# Nanobody variants against sirohydrochlorin ferrochelatase

The surface this nanobody covers on sirohydrochlorin ferrochelatase from Clostridia is made of a helix, a neighboring strand and the loop that joins them. It presents methionines and prolines among polar and charged side chains.

Target sequence: MDGVLILAHGSRRHETDRILRSLTQKVKDKTGEELIYSAYLQFSQQNLEVGVEYLIEKGASKIKVIPMFLFDGIHVTQDIPQELNMIMTKHPGIEIKMGKPLGDDDRIADIIKDRIHSLD

Starting nanobody sequence: QLQLVESGGGLVQPGGSLRLSCEASGFLLSRNIVGWYRQAPGKQRELVAFIIPSGGTEYADSVKGRFTISRDNAKNTVYLQMNSLRPEDTAIYYCAAIIFIGEVARFYWGKGTPVTVSS

A model of the two together, with the target as the first chain:
Amino acid sequence: MDGVLILAHGSRRHETDRILRSLTQKVKDKTGEELIYSAYLQFSQQNLEVGVEYLIEKGASKIKVIPMFLFDGIHVTQDIPQELNMIMTKHPGIEIKMGKPLGDDDRIADIIKDRIHSLD
Amino acid sequence: QLQLVESGGGLVQPGGSLRLSCEASGFLLSRNIVGWYRQAPGKQRELVAFIIPSGGTEYADSVKGRFTISRDNAKNTVYLQMNSLRPEDTAIYYCAAIIFIGEVARFYWGKGTPVTVSS
Repeated sequence: MDGVLILAHGSRRHETDRILRSLTQKVKDKTGEELIYSAYLQFSQQNLEVGVEYLIEKGASKIKVIPMFLFDGIHVTQDIPQELNMIMTKHPGIEIKMGKPLGDDDRIADIIKDRIHSLD
Repeated sequence: QLQLVESGGGLVQPGGSLRLSCEASGFLLSRNIVGWYRQAPGKQRELVAFIIPSGGTEYADSVKGRFTISRDNAKNTVYLQMNSLRPEDTAIYYCAAIIFIGEVARFYWGKGTPVTVSS
């Protein structure tokens, strides 16, 4: 069974939780995936390990981790893969795939365009 | 072709010792998390110990102080020194590596080496 974990950087603000829940639901609606969860890299008890273990408990054996970041960096290239490997040591038989960050997608440029025009 | 080959299992009396070896081919053990897992009849496979690329080690609580994992980079081999063996250590012992190929991390397993602790 496949599971999806949307991974946000994190924030000390409560607004971040509401936004992430809303985005996760939109992704569910667009993909039809039944097992999608979300987690934070920093500043939350709902961290990467908790998120991955939740999906495993729900029956996932193949997990896609999707970083909700714009850019590559040490988190994407080093920190997250290292932490995922450490989590995997406790769960023999699982497979984890790590998606690319959001990057320079045209849809992000469209969002920026809209924000620019909203100030007119 | 990625391979892990375990050896060193056998029959031993309680309180005895065994040293398991796991030799890798097709990849470097020094660049990956490598560990020993075991599976007793009718039980799930469980972690025993692992070693990370930097040399850090971790052990299951049931084996701390009795088992030692180590790595010889020149031989591309990982060892499990098992001391003060108990009947509950009876299992098939598997060497495993977690290997990132591209964006995918998955386990690669050896065939296993049986260990029986019996009076």

Every structure and binding outcome here is computed, and none is measured. Each design makes one change to the running best, which at first is the starting nanobody. Changed positions always belong to the binder, whose three binding loops are CDR1, CDR2 and CDR3. Numbering runs sequentially along each chain and follows no antibody scheme.

## Design 1

What happens with A to E at position 105, in CDR3?

Prediction: Binding is much weaker. A105 rests against target M88 and shares a backbone hydrogen bond with target I96. With glutamate, the nanobody has no reliable placement, perhaps because a charge is costly to bury among these nonpolar residues.

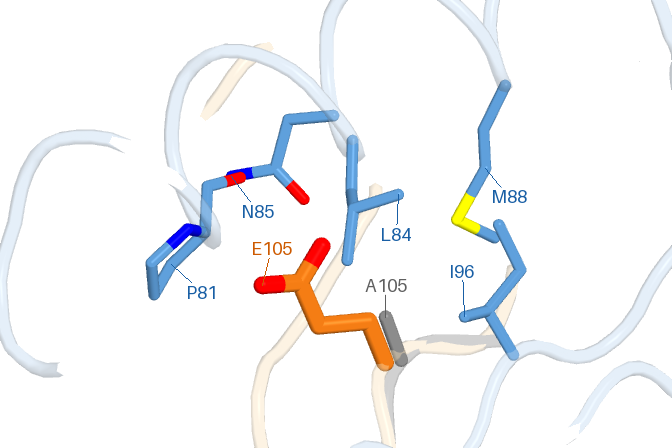
A to E at position 105, with the old side chain gray, the new one orange, and target P81, L84, N85, M88 and I96 blue. Here and below, any dashes link polar atoms that lie close in one sampled model; a bond that most other predictions lack is treated as absent in the text.

## Design 2

How does I to H at position 98, in CDR3, fare?

Prediction: The design binds far more weakly. I98 lies against N85, M88 and T89 on the target helix, while the histidine variant cannot be positioned with confidence. A flat, polar ring may be a poor substitute for isoleucine's shape.

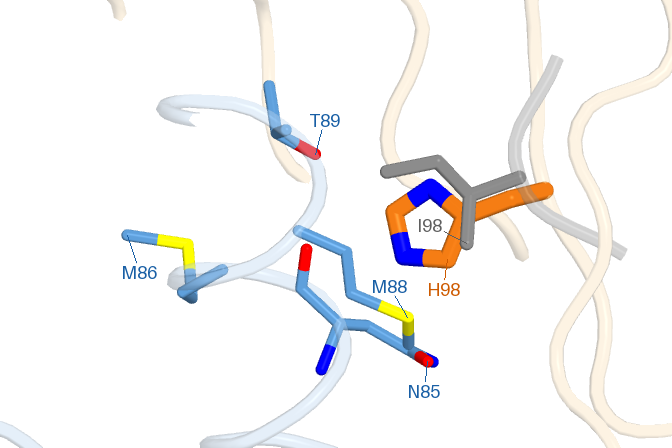
I to H at position 98, beside target N85, M86, M88 and T89.

## Design 3

What follows from F to L at position 107, in CDR3?

Prediction: Binding weakens sharply. F107 touches target M88, H91 and P92, where the helix gives way to the loop. Leucine is also hydrophobic, yet yields no trustworthy complex, which suggests that shape matters here.

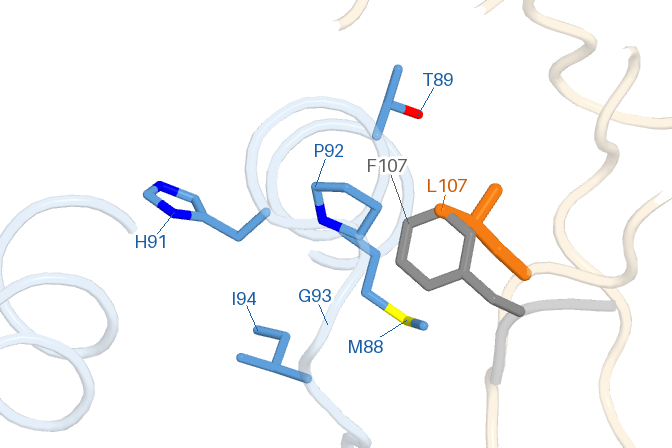
F to L at position 107, near target M88, H91 and P92.

## Design 4

What about F to V at position 107?

Prediction: Binding is weaker. The ring that met target M88, H91 and P92 is gone, and the binding arrangement is again uncertain. Branched side chains may fit poorly here, though the contacts do not explain why valine costs less than leucine.

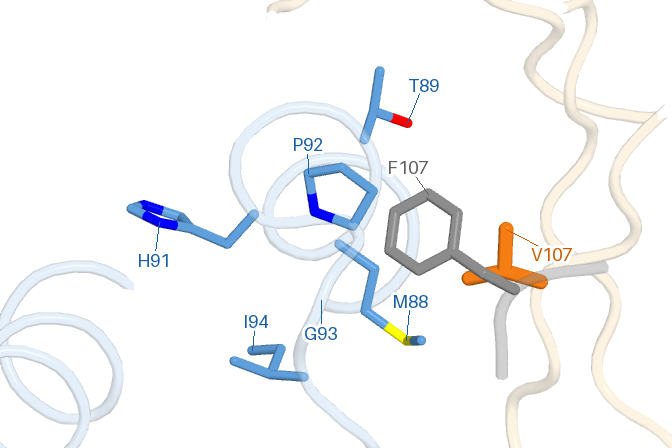
F to V at position 107, near target M88, H91 and P92.

## Design 5

What does I to E at position 33, in CDR1, do?

Prediction: It makes binding much weaker. I33 covers N85, M86 and T89 on the target helix, and no dependable placement emerges with glutamate. A carboxylate probably loses favorable contact with water here without gaining a charged partner.

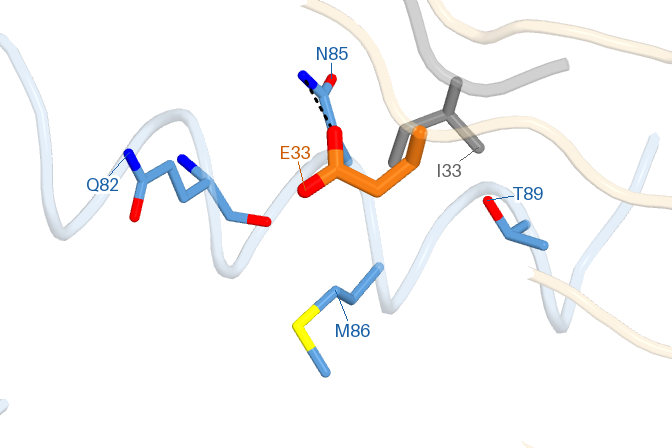
I to E at position 33, with target Q82, N85, M86 and T89.

## Design 6

How does A to L at position 105 affect binding?

Prediction: Binding is much stronger, and this design becomes the running best. Alanine's side chain reached only target M88. Leucine meets target L84, N85, M88 and I96 while keeping the backbone hydrogen bond to I96. It appears to fill a largely nonpolar space between helix and strand, outweighing the contacts that binder I98 and F100 lose with target N85.

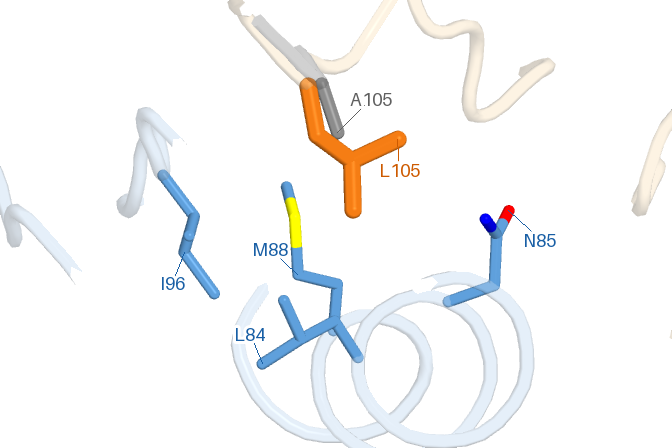
A to L at position 105, among target L84, N85, M88 and I96.

## Design 7

With L105 carried forward, what comes of F to K at position 50, in CDR2?

Prediction: Binding is far weaker. F50 leans on target M86 and T89, whereas the lysine variant has no convincing bound position. A methionine and a threonine's methyl group probably suit a broad nonpolar ring better than a flexible, charged chain.

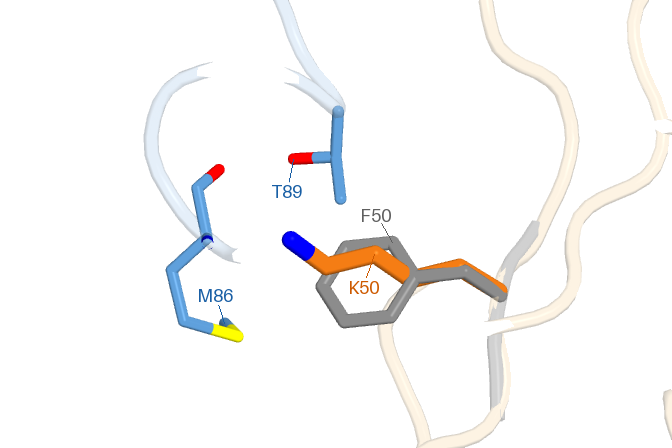
F to K at position 50, laid onto the earlier design's pose beside target M86 and T89.

## Design 8

What is the effect of I to L at position 33?

Prediction: Much weaker binding results. Leucine touches the same target residues as isoleucine, N85, M86 and T89, so the contacts do not account for the loss. The two side chains differ only in where they branch.

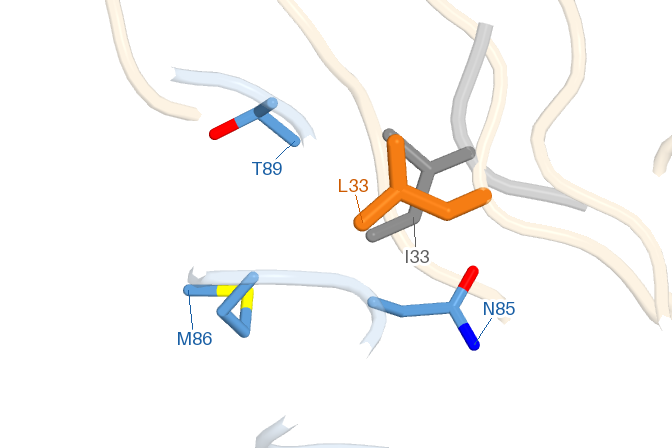
I to L at position 33, beside target N85, M86 and T89.

## Design 9

How does E to N at position 103, in CDR3, turn out?

Prediction: Binding is stronger, and N103 joins L105 in the running best. E103 pairs with target M98 backbone to backbone. Asparagine keeps that hydrogen bond and adds one to the M98 backbone, so its short, neutral amide may help fasten CDR3 to the strand.

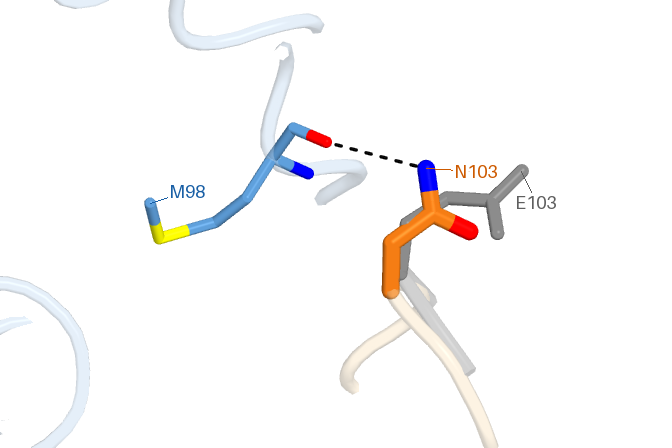
E to N at position 103, next to target M98.

## Design 10

What happens with F to W at position 100, in CDR3?

Prediction: The design binds more strongly and becomes the running best. F100 touches target P81 and M98. Tryptophan retains both, reaches target L84 and hydrogen bonds to the backbone of P81, while binder V104 gains contact with target E95. The larger ring and its NH donor, which phenylalanine lacks, plausibly explain the gain.

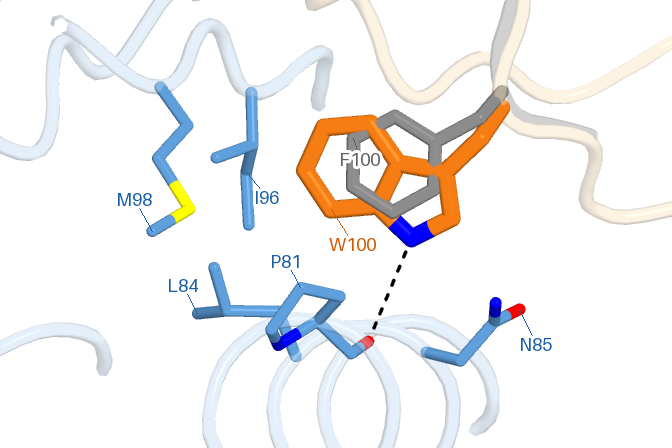
F to W at position 100, with target P81, L84, N85, I96 and M98.

## Design 11

With W100, N103 and L105 in place, what does F to R at position 50 do?

Prediction: Binding weakens greatly. Arginine keeps target T89 but loses M86. Binder I33 also loses target M86, and framework residue Y37 gives up its hydrogen bond to target T89 and its contact with P92. New links from binder W100 to target N85 and binder F107 to target T89 apparently cannot compensate. As with lysine, a charge seems unwelcome here.

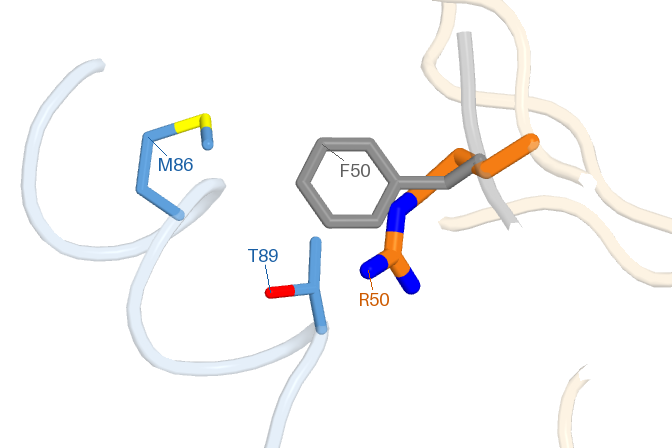
F to R at position 50, beside target M86 and T89.

## Design 12

How does W to P at position 100 fare?

Prediction: Binding is much weaker. Tryptophan spans target P81, L84 and M98, while proline makes no lasting contact with the target. Proline has neither the reach nor the hydrogen bond donor, and its constrained backbone may also reshape CDR3.

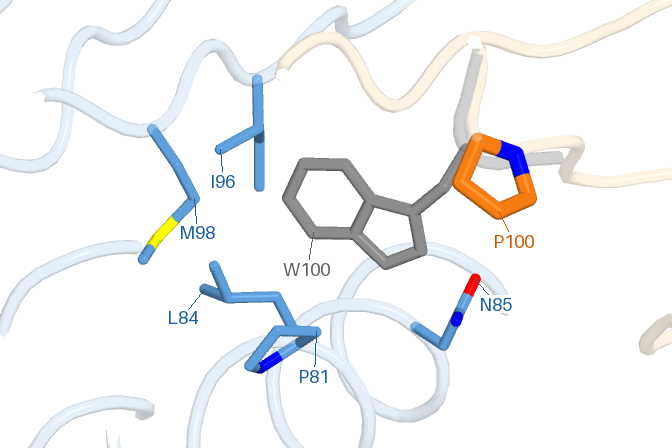
W to P at position 100, near target P81, L84 and M98.

## Design 13

What follows from I to L at position 98?

Prediction: Binding becomes weaker. Leucine keeps target M88 but trades T89 for N85. Binder W100 moves its hydrogen bond from target P81 to N85, and binder F107 picks up target T89. Binder I33 and L105 lose target M86 and N85, respectively. The different branching may unsettle the fit along the helix.

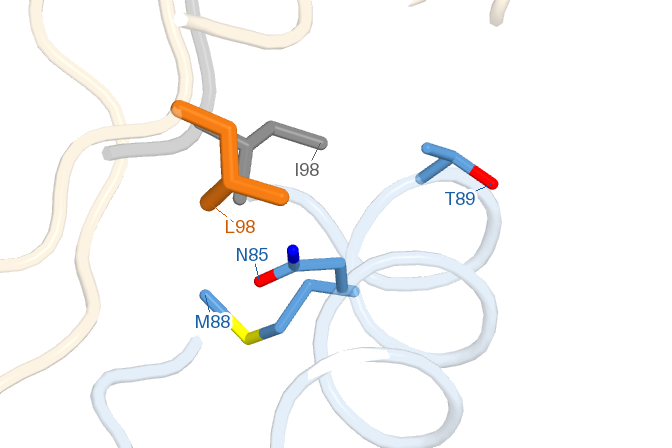
I to L at position 98, beside target N85, M88 and T89.

## Design 14

What is the effect of I to V at position 52, in CDR2?

Prediction: Binding is about the same, and the running best keeps I52. Both side chains only graze target M86, so removing a carbon probably sacrifices little.

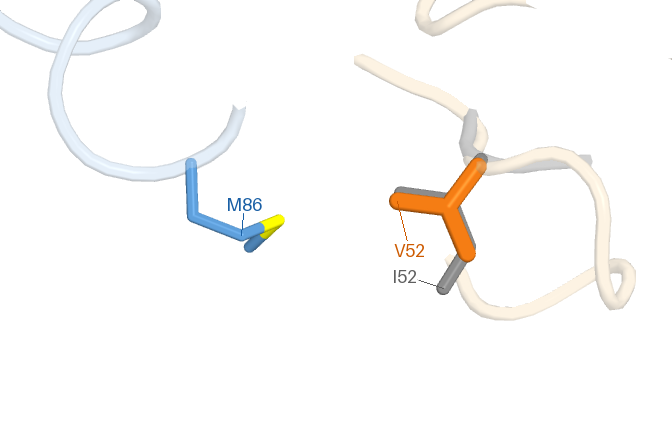
I to V at position 52, near target M86.

## Design 15

What comes of V to T at position 104, in CDR3?

Prediction: Binding is essentially unchanged, and V104 stays. Threonine resembles valine in shape and likewise lies against target E95 and K97, charged neighbors that may readily accept a hydroxyl. Binder N103 loses its extra hydrogen bond to target M98 at no evident cost, so that bond may not be the whole explanation for design 9.

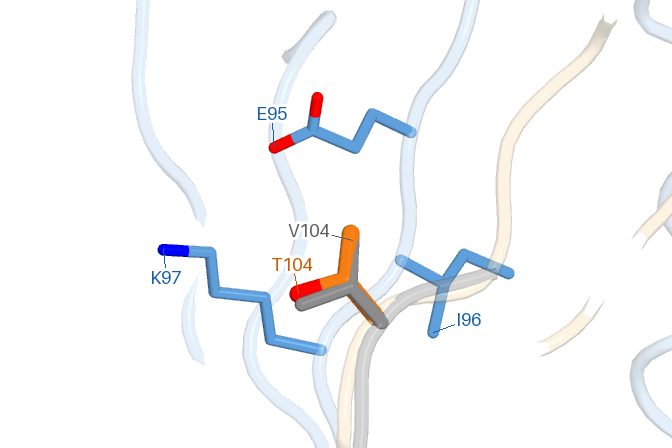
V to T at position 104, alongside target E95, I96 and K97.

## Design 16

How does I to F at position 33 affect binding?

Prediction: Binding holds about level, and I33 is retained. Phenylalanine covers target N85, M86 and T89 just as isoleucine does. There seems to be room for a larger nonpolar group, which leaves the leucine result unexplained.

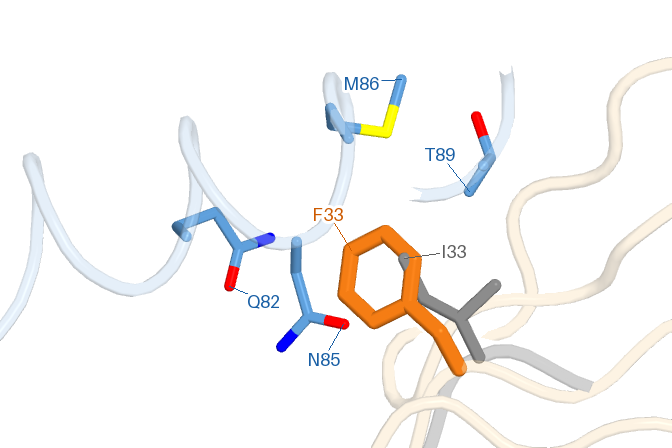
I to F at position 33, with target Q82, N85, M86 and T89.

## Design 17

What does F to M at position 107 do?

Prediction: It leaves binding much as it was, so F107 remains. Methionine keeps target M88 and P92 but loses H91. Other contacts rearrange: binder I98 and W100 gain target N85, binder L105 trades it for I96, binder I33 loses target M86, and the hydrogen bond to target P81 disappears. An unbranched chain may adapt where leucine and valine cannot, although those were tested in the starting nanobody.

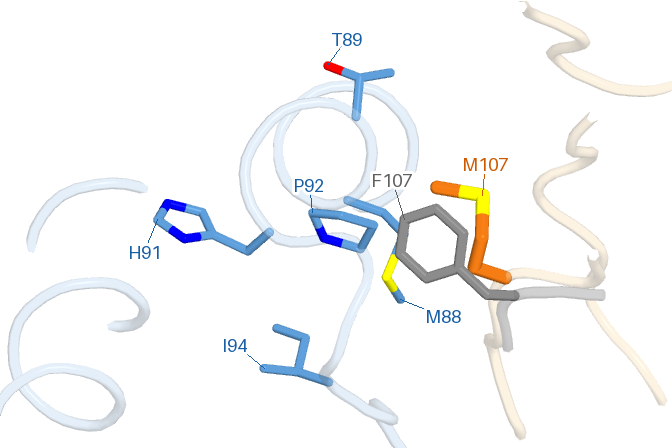
F to M at position 107, near target M88, H91 and P92.

## Design 18

How does R to A at position 106, in CDR3, turn out?

Prediction: Binding is neither clearly stronger nor weaker, and R106 is kept. Arginine forms a salt bridge with target E95, whereas alanine merely brushes target M88 and E95. The hydrogen bond from binder W100 shifts from target P81 to N85. The salt bridge seems to add little, perhaps because water competes for both charges.

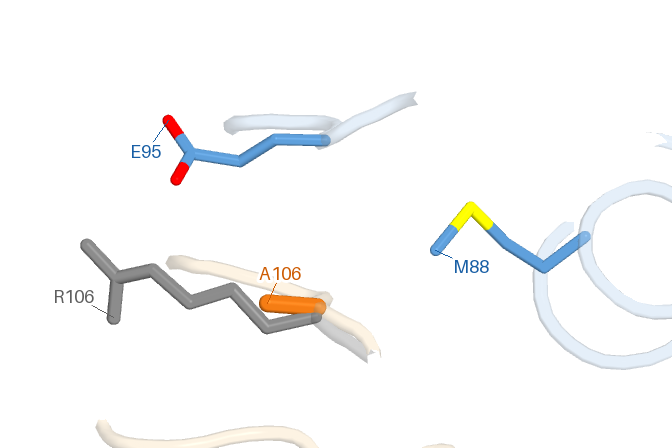
R to A at position 106, beside target M88 and E95.

## Design 19

What happens with I to Q at position 33?

Prediction: Binding is weaker, so the running best stands. Glutamine keeps target T89 and hydrogen bonds to the backbone of target N85, but gives up isoleucine's close fit against N85 and M86. The polar bond apparently does not repay that loss.

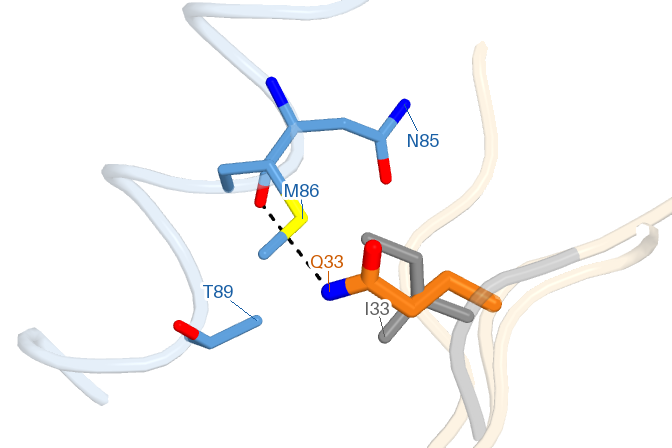
I to Q at position 33, beside target N85, M86 and T89.

## The overall best

Design 10 is the overall best, with a confidently modelled interface and much stronger predicted binding than the start. It carries A to L at position 105, E to N at position 103 and F to W at position 100, all in CDR3.

Final nanobody sequence: QLQLVESGGGLVQPGGSLRLSCEASGFLLSRNIVGWYRQAPGKQRELVAFIIPSGGTEYADSVKGRFTISRDNAKNTVYLQMNSLRPEDTAIYYCAAIIWIGNVLRFYWGKGTPVTVSS

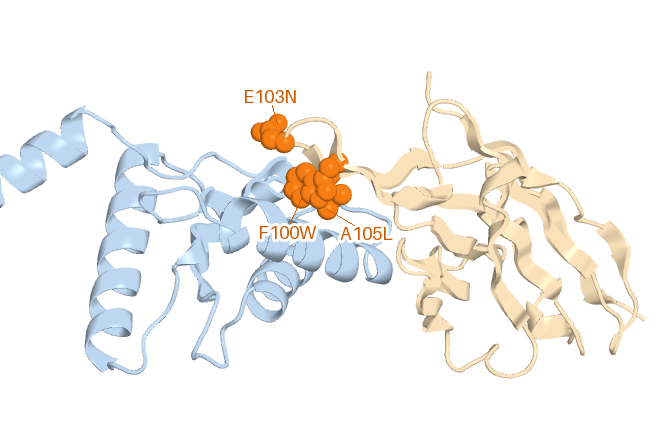
The whole final complex, with the target pale blue, the binder pale orange and the side chains that differ from the start as orange spheres.

## What this target wants from a binder

The predictions favor a CDR3 that pairs its backbone with target I96 and M98 and sets hydrophobic side chains against the helix. Leucine at binder position 105 gives the largest predicted gain. Tryptophan at 100 and asparagine at 103 add to it, each offering a hydrogen bond to the target's backbone.

Around target M86, M88 and T89, the favored binder residues are isoleucine or phenylalanine at 33, phenylalanine at 50, isoleucine at 98, and phenylalanine or methionine at 107. Binder Y37 and W109 also meet target P92, though neither is varied. There is more freedom at binder positions 52, 104 and 106, where valine, threonine and alanine, respectively, leave predicted binding about the same.

The predictions argue against glutamate at binder position 105, charged or polar residues at 33, positive charges at 50, histidine at 98 and proline at 100. Hydrophobic character alone is not enough: leucine at 33, 98 or 107 and valine at 107 all weaken predicted binding, so the favored side chain appears to be one that matches both the chemistry and the shape of its site.